# Editing a minibinder against a DUF664 protein

The target is a DUF664 domain-containing protein from Bacillaceae.

Target sequence: MNMYCQSAFHQLEVVIASLSEIIGQLTEEDMQLRPTRGKYSIGELLAHIATIPAADGYITEGASKEKMERFYETVNMKSKDEILDHLFHNFAQLKAQFEYYTEEELQEETTSWWDVRYTRYEWLVQIVAHMYHHRGQLQAMLVHSYNKDLEVLLFE

Starting binder sequence: SRRSRYFTKIMMKLFIENIIRKYGPEAVAGMSDEELLELAKTEFGFDLSDDPELAAELIRRVREAVQ

Computed backbone of the complex, before any changes:
Amino acid sequence: MNMYCQSAFHQLEVVIASLSEIIGQLTEEDMQLRPTRGKYSIGELLAHIATIPAADGYITEGASKEKMERFYETVNMKSKDEILDHLFHNFAQLKAQFEYYTEEELQEETTSWWDVRYTRYEWLVQIVAHMYHHRGQLQAMLVHSYNKDLEVLLFE
Amino acid sequence: SRRSRYFTKIMMKLFIENIIRKYGPEAVAGMSDEELLELAKTEFGFDLSDDPELAAELIRRVREAVQ
């Protein structure tokens, strides 16, 4: 894996470790909390986050809308343990996928089913941004809606 | 790669908790060093192949946790 991908995966390790520490401090009852009607509960957001490395890994390969719909139909995470298991498994699979790419493949563009065209490297940068976006969303929900200012380091 | 000592300890803790929950302590106690390191890489994304001191530390912590 080249130096640039190694740095991106290091930042993914940081976000995944901090998310796991947050999850470890939540109860199963906390997972049902929903700050805004019609938007994610804490548990729904966490299940979404745990799915990202798999879903965005497929997008990096140019997955069709139909493939993504079939993938999302298989997603079923209810408990903290299920969320953690998927988070780490999906991260490991994403890392293995990027170990596979040659330098030339990393510079090739793939097009998402909604017509965004990035190099595979830029898709990896987008995956990092996507994970941190939702960690920020999660933290804001916990702190501002429920006064849960957890003792978790968010950065090294 | 440059992980802080703090985040490395968190990753080890999370891996150990994950495999004990998933497989049970008896199964984990029966895994070889090589099997444990492969699990860390393939199921958890924690590749220690280029850091034998850290790999040895992970194994020691796993063995301690399942005693």

The structures are computed, and every verdict on binding comes from a prediction about the interface rather than a measurement.

1. The starting binder is the first reference, meaning the best design so far. What follows from combining Tyr6Phe, Asn18His and Phe44Ile, where the original residues respectively pack on the target's Leu153, hydrogen-bond to its Asp85 and rest against its Phe88? The design is a poorer predicted binder. It has no reliable modelled pose, and the loss cannot be assigned to any one edit.

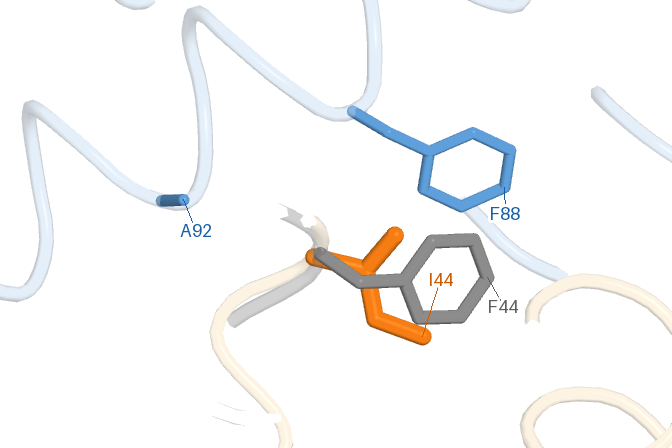
Phe44Ile near the target's Phe88 and Ala92, with the old side chain in gray, the new one in orange and target residues in blue. Each close-up shows one of several predicted models, with close polar atoms joined by dashes; the discussion ignores those that don't recur across predictions.

2. Ile10, in the binder's first helix, packs against the target's Glu21. Does the change of shape in Ile10Leu matter? It brings a large predicted gain, and this design becomes the reference. Leu10 touches the target's Ala17 as well as Glu21, while binder Arg21 gains packing on target Leu84. Leucine branches farther from the backbone and suits helices well, which may let the two surfaces settle together.

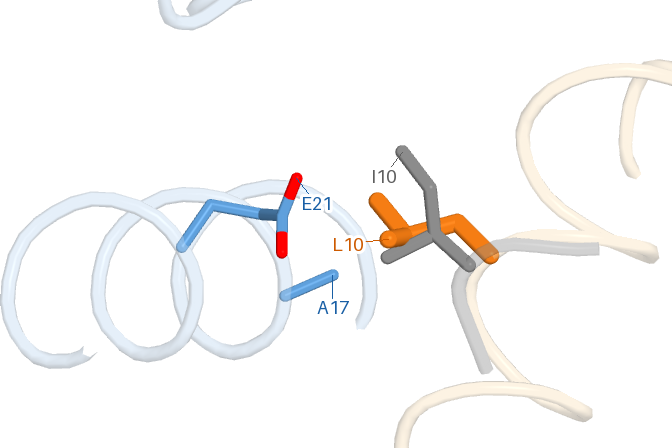
Ile10Leu with the target's Ala17 and Glu21.

3. Phe44, in the binder's third helix, lies against the target's Phe88. How does Phe44Asp fare? It is predicted to destabilize the complex severely, leaving no dependable pose. A short, charged carboxylate is probably a poor substitute for a ring beside an aromatic partner.

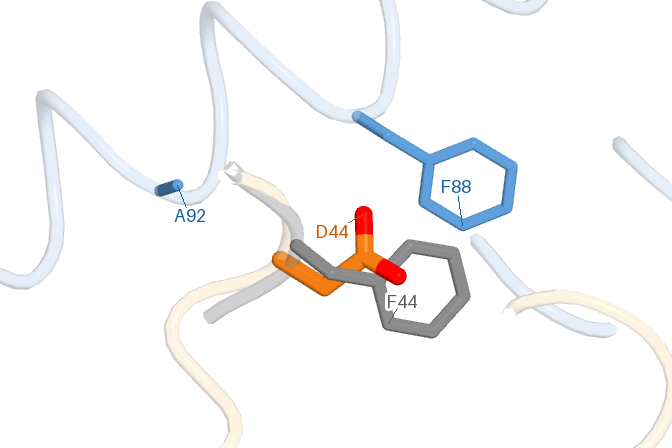
Phe44Asp overlaid on the reference pose, with the target's Phe88 and Ala92.

4. Binder Leu10 packs on the target's Ala17 and Glu21. What does Leu10Phe do? The result is a much poorer predicted binder. The model cannot place it with confidence, but a broad, rigid ring may fit this spot less readily than an aliphatic chain.

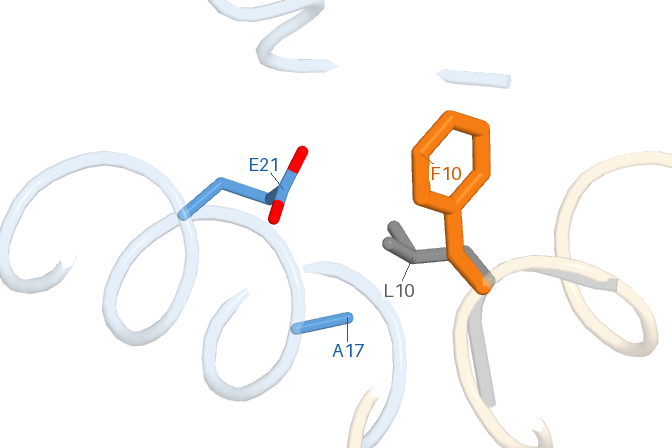
Leu10Phe overlaid on the reference pose, with the target's Ala17 and Glu21.

5. In the reference, Asn18 of the binder's first helix only grazes the target's Asp85 and Phe88. What is the effect of Asn18His alone? It is predicted to impair binding. His18 forms a hydrogen bond to Asp85, but binder Glu43 loses its bond to target His89. The new bond may not repay the disturbance elsewhere.

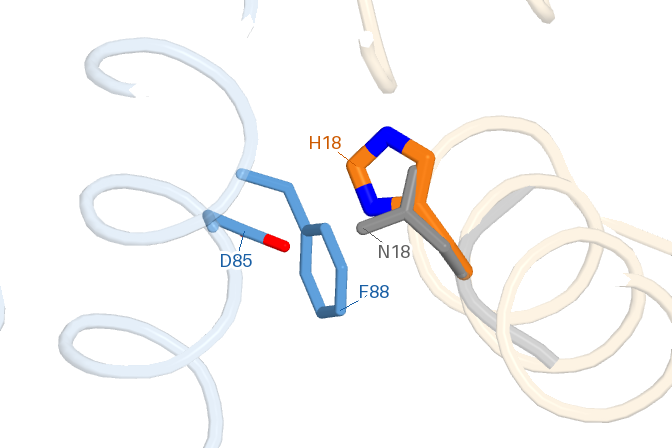
Asn18His with the target's Asp85 and Phe88.

6. Ser4, in the binder's N-terminal loop, packs on the target's Glu156 and makes a backbone hydrogen bond to it. How does the interface respond to Ser4Asp? There is a large predicted loss, and the pose becomes uncertain. The likely cause is repulsion between the added negative charge and the acidic Glu156.

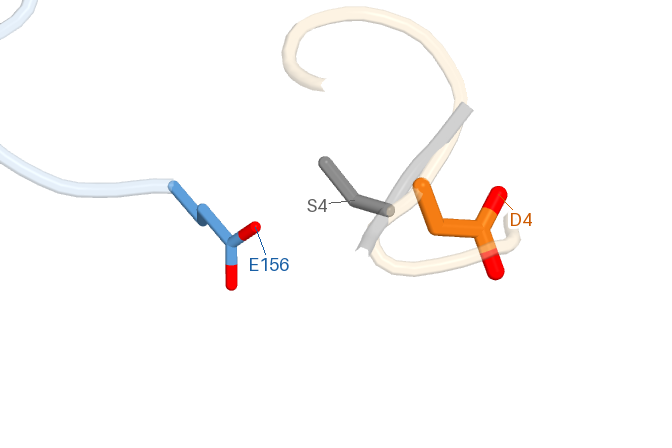
Ser4Asp overlaid on the reference pose, with the target's Glu156.

7. Binder Arg2 skims the target's His10, Leu14 packs on its Ala17, Ser20 and Phe88, and Phe44 also meets Phe88. What happens with Arg2Gly, Leu14Val and Phe44Arg together? The combination is predicted to be very harmful, and no trustworthy pose emerges. Shortening one hydrophobic contact while putting a charge in place of another could be responsible, though this design cannot separate the edits.

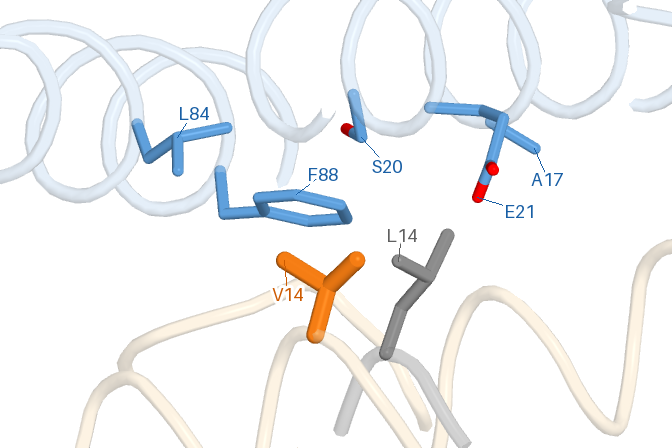
Leu14Val with the target's Ala17, Ser20, Glu21, Leu84 and Phe88.

8. Arg3, in the binder's N-terminal loop, forms a salt bridge with the target's Glu13 but also sits near its positively charged Lys95. Where does Arg3Pro leave the balance? It comes out as a predicted loss. Pro3 packs on target His10, the salt bridge is gone, and binder Glu43 loses its bond to target His89. The attraction to Glu13 seems to be worth more than relief from Lys95, although proline also constrains the backbone.

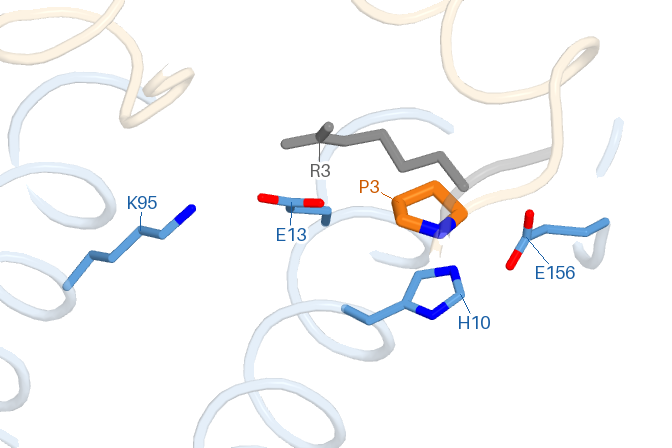
Arg3Pro with the target's His10, Glu13, Lys95 and Glu156.

9. Glu43, in the binder's third helix, hydrogen-bonds to the target's His89. What comes of Glu43Ile? The edit is predicted to impair binding greatly. Ile43 merely brushes the target's Phe88, His89 and Ala92, and binder Arg21 no longer packs on target Leu84. The design apparently gives up a polar contact without gaining enough packing in return.

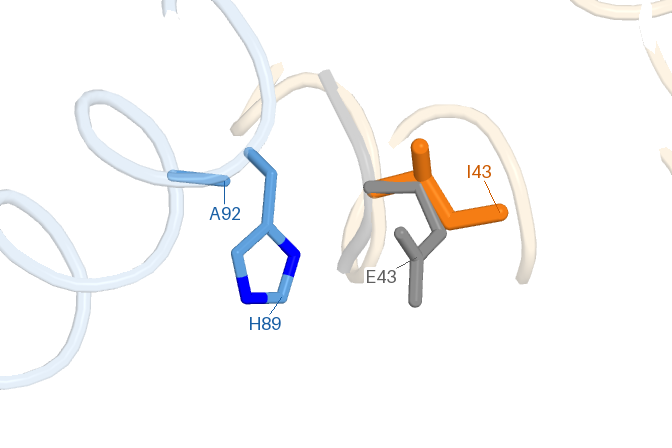
Glu43Ile with the target's His89 and Ala92.

10. Arg21, in the binder's first helix, packs on the target's Asp81 and Leu84 and forms salt bridges with Asp81 and Asp85. How does Arg21His compare? It is a far poorer predicted binder, with no credible pose. Histidine is shorter and mostly uncharged at neutral pH, so it probably cannot engage the two aspartates as arginine does.

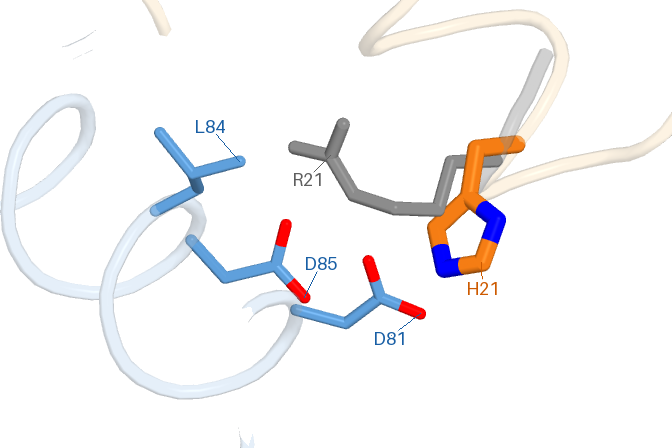
Arg21His with the target's Asp81, Leu84 and Asp85.

11. Binder Leu10 offers nonpolar packing to the target's Ala17 and Glu21. What does Leu10Arg make of this site? It is predicted to stabilize the complex greatly and becomes the new reference. Arg10 packs on the target's Glu21 and Leu153, forms a salt bridge with Glu21, and hydrogen-bonds to the backbone of Leu153 and Phe155. Its flexible chain and charged tip thus link a target helix to the C-terminal loop, which probably explains the gain. Elsewhere, binder Lys13 gives up its own salt bridge to Glu21, and Leu14 shifts from target Ser20 to Glu21. Binder Arg3 and Lys22 gain packing on target His10 and Asp85, respectively.

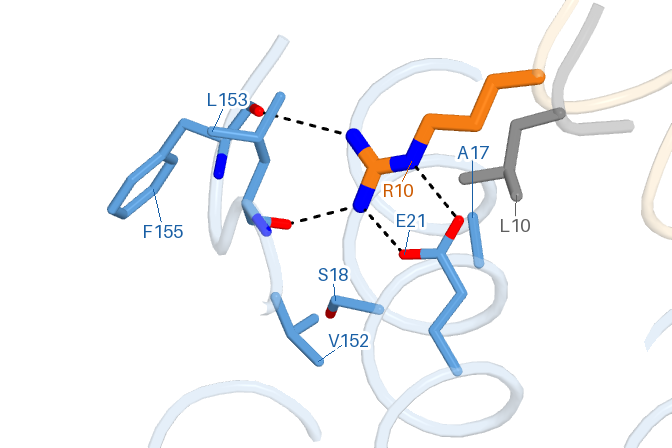
Leu10Arg with the target's Ala17, Ser18, Glu21, Val152, Leu153 and Phe155.

12. Phe46 sits in a binder loop and has no steady contact with the target. Does Phe46Leu make a difference? It causes a large predicted loss. Leu46 has no steady contact either, and binder Ser1 loses its backbone hydrogen bond to target His10. These contacts do little to explain the size of the effect; the ring may support the binder's own fold.

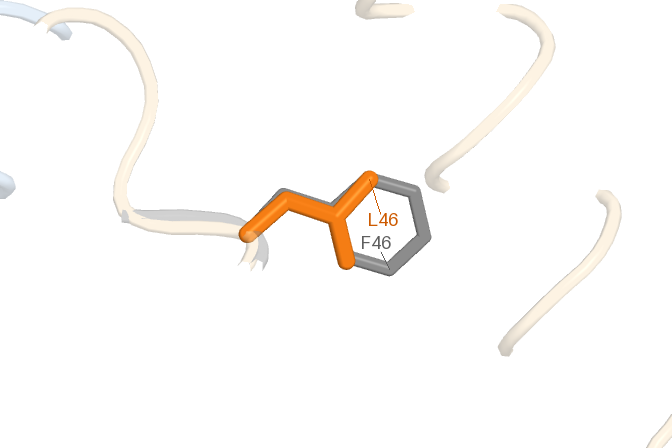
Phe46Leu, with no target residue close enough to draw.

13. Binder Asn18 now packs on the target's Phe88. What is the outcome of Asn18Tyr? It is predicted to be harmful. Tyr18 still packs on Phe88, but binder Arg10 loses its packing on target Glu21 and Leu153, and Ser1 bonds to target His10 through its side chain instead of its backbone. As with histidine, a ring at position 18 appears to unsettle contacts some distance away.

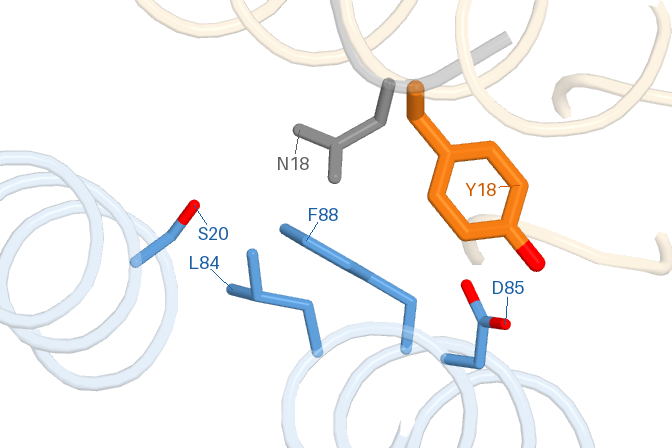
Asn18Tyr with the target's Ser20, Leu84, Asp85 and Phe88.

14. Binder Leu14 packs on the target's Ala17 and Glu21, Glu43 bonds to its His89, and Phe44 meets its Phe88. How do Leu14Ala, Glu43Pro and Phe44Tyr work out together? They are predicted to destabilize the complex markedly. Ala14 retains only Ala17, Pro43 scarcely reaches target Ala92, and Tyr44 keeps Phe88 while adding a backbone hydrogen bond to target Lys95. The pose shifts: binder Phe7 and Thr8 make backbone bonds to target Glu13, while Arg3 loses its salt bridge there, and both Ser1 and Arg3 lose contacts with target His10. Reduced packing and a proline in a helix are plausible causes, but neither is isolated.

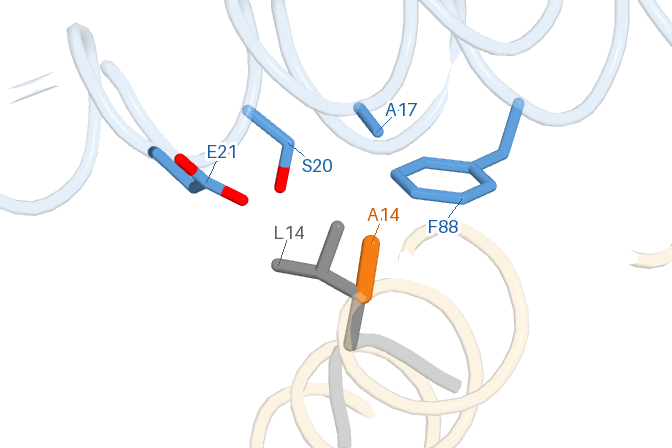
Leu14Ala with the target's Ala17, Ser20, Glu21 and Phe88.

15. With binder Glu43 hydrogen-bonded to the target's His89, what does Glu43Leu bring? The design is a poorer predicted binder. Like isoleucine, Leu43 makes only glancing contact with the target's Phe88, His89 and Ala92. Binder Ser1, Arg10 and Leu14 also lose contacts with target His10, Leu153 and Glu21, respectively. An aliphatic side chain again seems unable to make up for the missing bond.

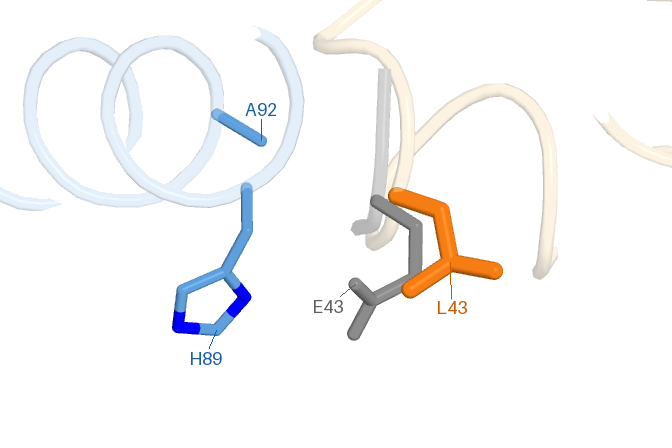
Glu43Leu with the target's His89 and Ala92.

16. Arg2, in the binder's N-terminal loop, lightly brushes the target's His10. What changes with Arg2Val? The edit is predicted to be harmless, with no clear gain, so the reference stands. Val2 is just as loosely in touch with His10, suggesting that this side chain contributes little to the interface.

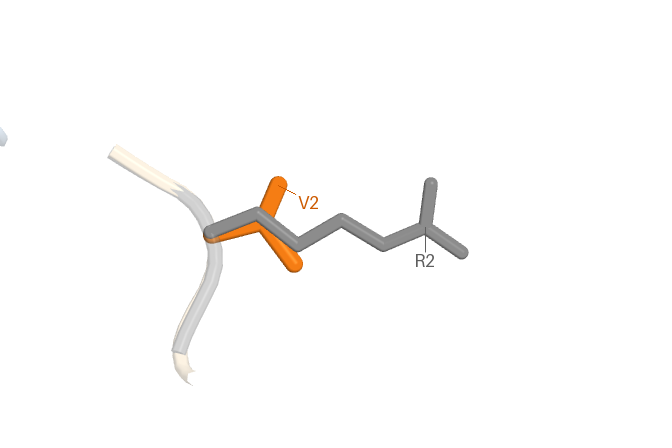
Arg2Val, with no target residue close enough to draw.

17. How does Glu43Phe fare, given the binder glutamate's hydrogen bond to the target's His89? Predicted binding is about unchanged, and the reference is kept. Phe43 packs on the target's Asp85, Phe88 and His89 and forms a backbone-to-backbone hydrogen bond with His89. Binder Lys22 also gains a salt bridge to Asp85. The ring appears to cover enough surface to offset the lost side-chain bond, which isoleucine and leucine do not.

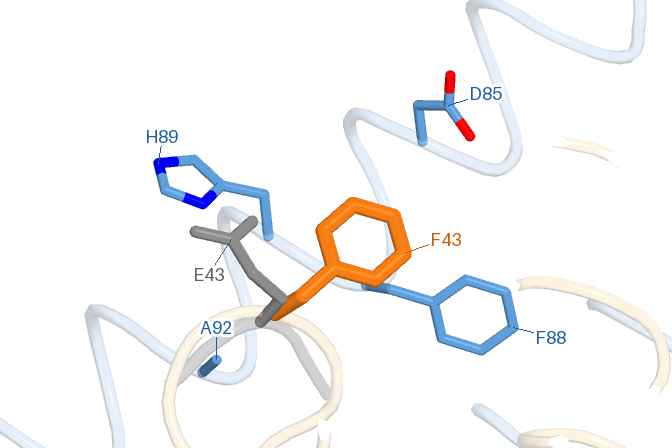
Glu43Phe with the target's Asp85, Phe88, His89 and Ala92.

18. Tyr6 and Ile16, in the binder's first helix, have no steady target contacts in the reference, while Phe44 packs on the target's Phe88. What results from Tyr6Arg, Ile16Thr and Phe44Tyr together? They are predicted to improve binding, and all three are kept. Arg6 grazes the target's Leu153 and Glu156, Thr16 still has no steady contact, and Tyr44 preserves the packing on Phe88. Binder Glu43 gains a backbone-to-backbone hydrogen bond with target His89. That bond, or the added positive charge near Glu156, may contribute, but no single edit can be credited.

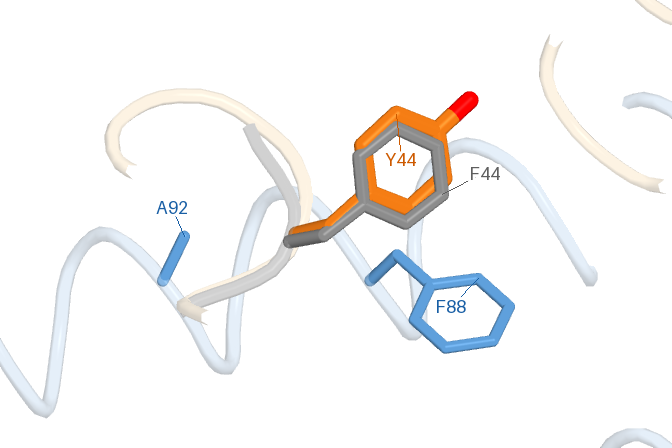
Phe44Tyr with the target's Phe88 and Ala92.

Design 18 is the best overall, a far better predicted binder than the start, with a confidently modelled interface. Its net changes are Tyr6Arg, Ile10Arg (by way of leucine), Ile16Thr and Phe44Tyr.

Final binder sequence: SRRSRRFTKRMMKLFTENIIRKYGPEAVAGMSDEELLELAKTEYGFDLSDDPELAAELIRRVREAVQ

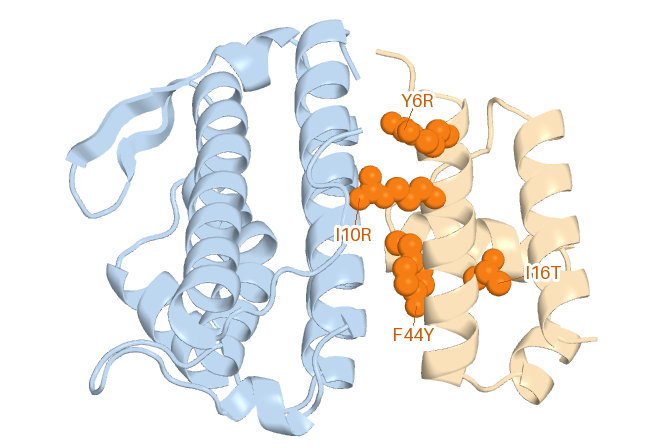
The whole final complex, with the target in pale blue, the binder in pale orange and the side chains that differ from the start as orange spheres.

The predictions favor a binder that meets this target's acidic residues with long, positively charged side chains. Arginine at binder position 10 pairs with target Glu21 and reaches the backbone of Leu153 and Phe155. Arginine at position 21 spans target Asp81 and Asp85, and arginine at position 3 engages target Glu13.

They also favor packing alongside those charges, with an aromatic residue at binder position 44 against target Phe88. The best design retains Leu14 against target Ala17 and Glu21, though that leucine is only ever changed in combinations, and the unedited Phe7 against target Glu13, Val14, Ala17 and Glu156. Binder position 43 needs a real contact with target His89, through either glutamate's hydrogen bond or phenylalanine's broad face. Serine suits position 4 and asparagine suits position 18, while position 2 accepts arginine or valine.

In the binder, the predictions argue against aspartate at 4 or 44, phenylalanine at 10, histidine or tyrosine at 18, and isoleucine or leucine at 43. They also discourage trading Arg3 for proline or Arg21 for histidine, and they favor keeping Phe46 even though it has no steady contact with the target.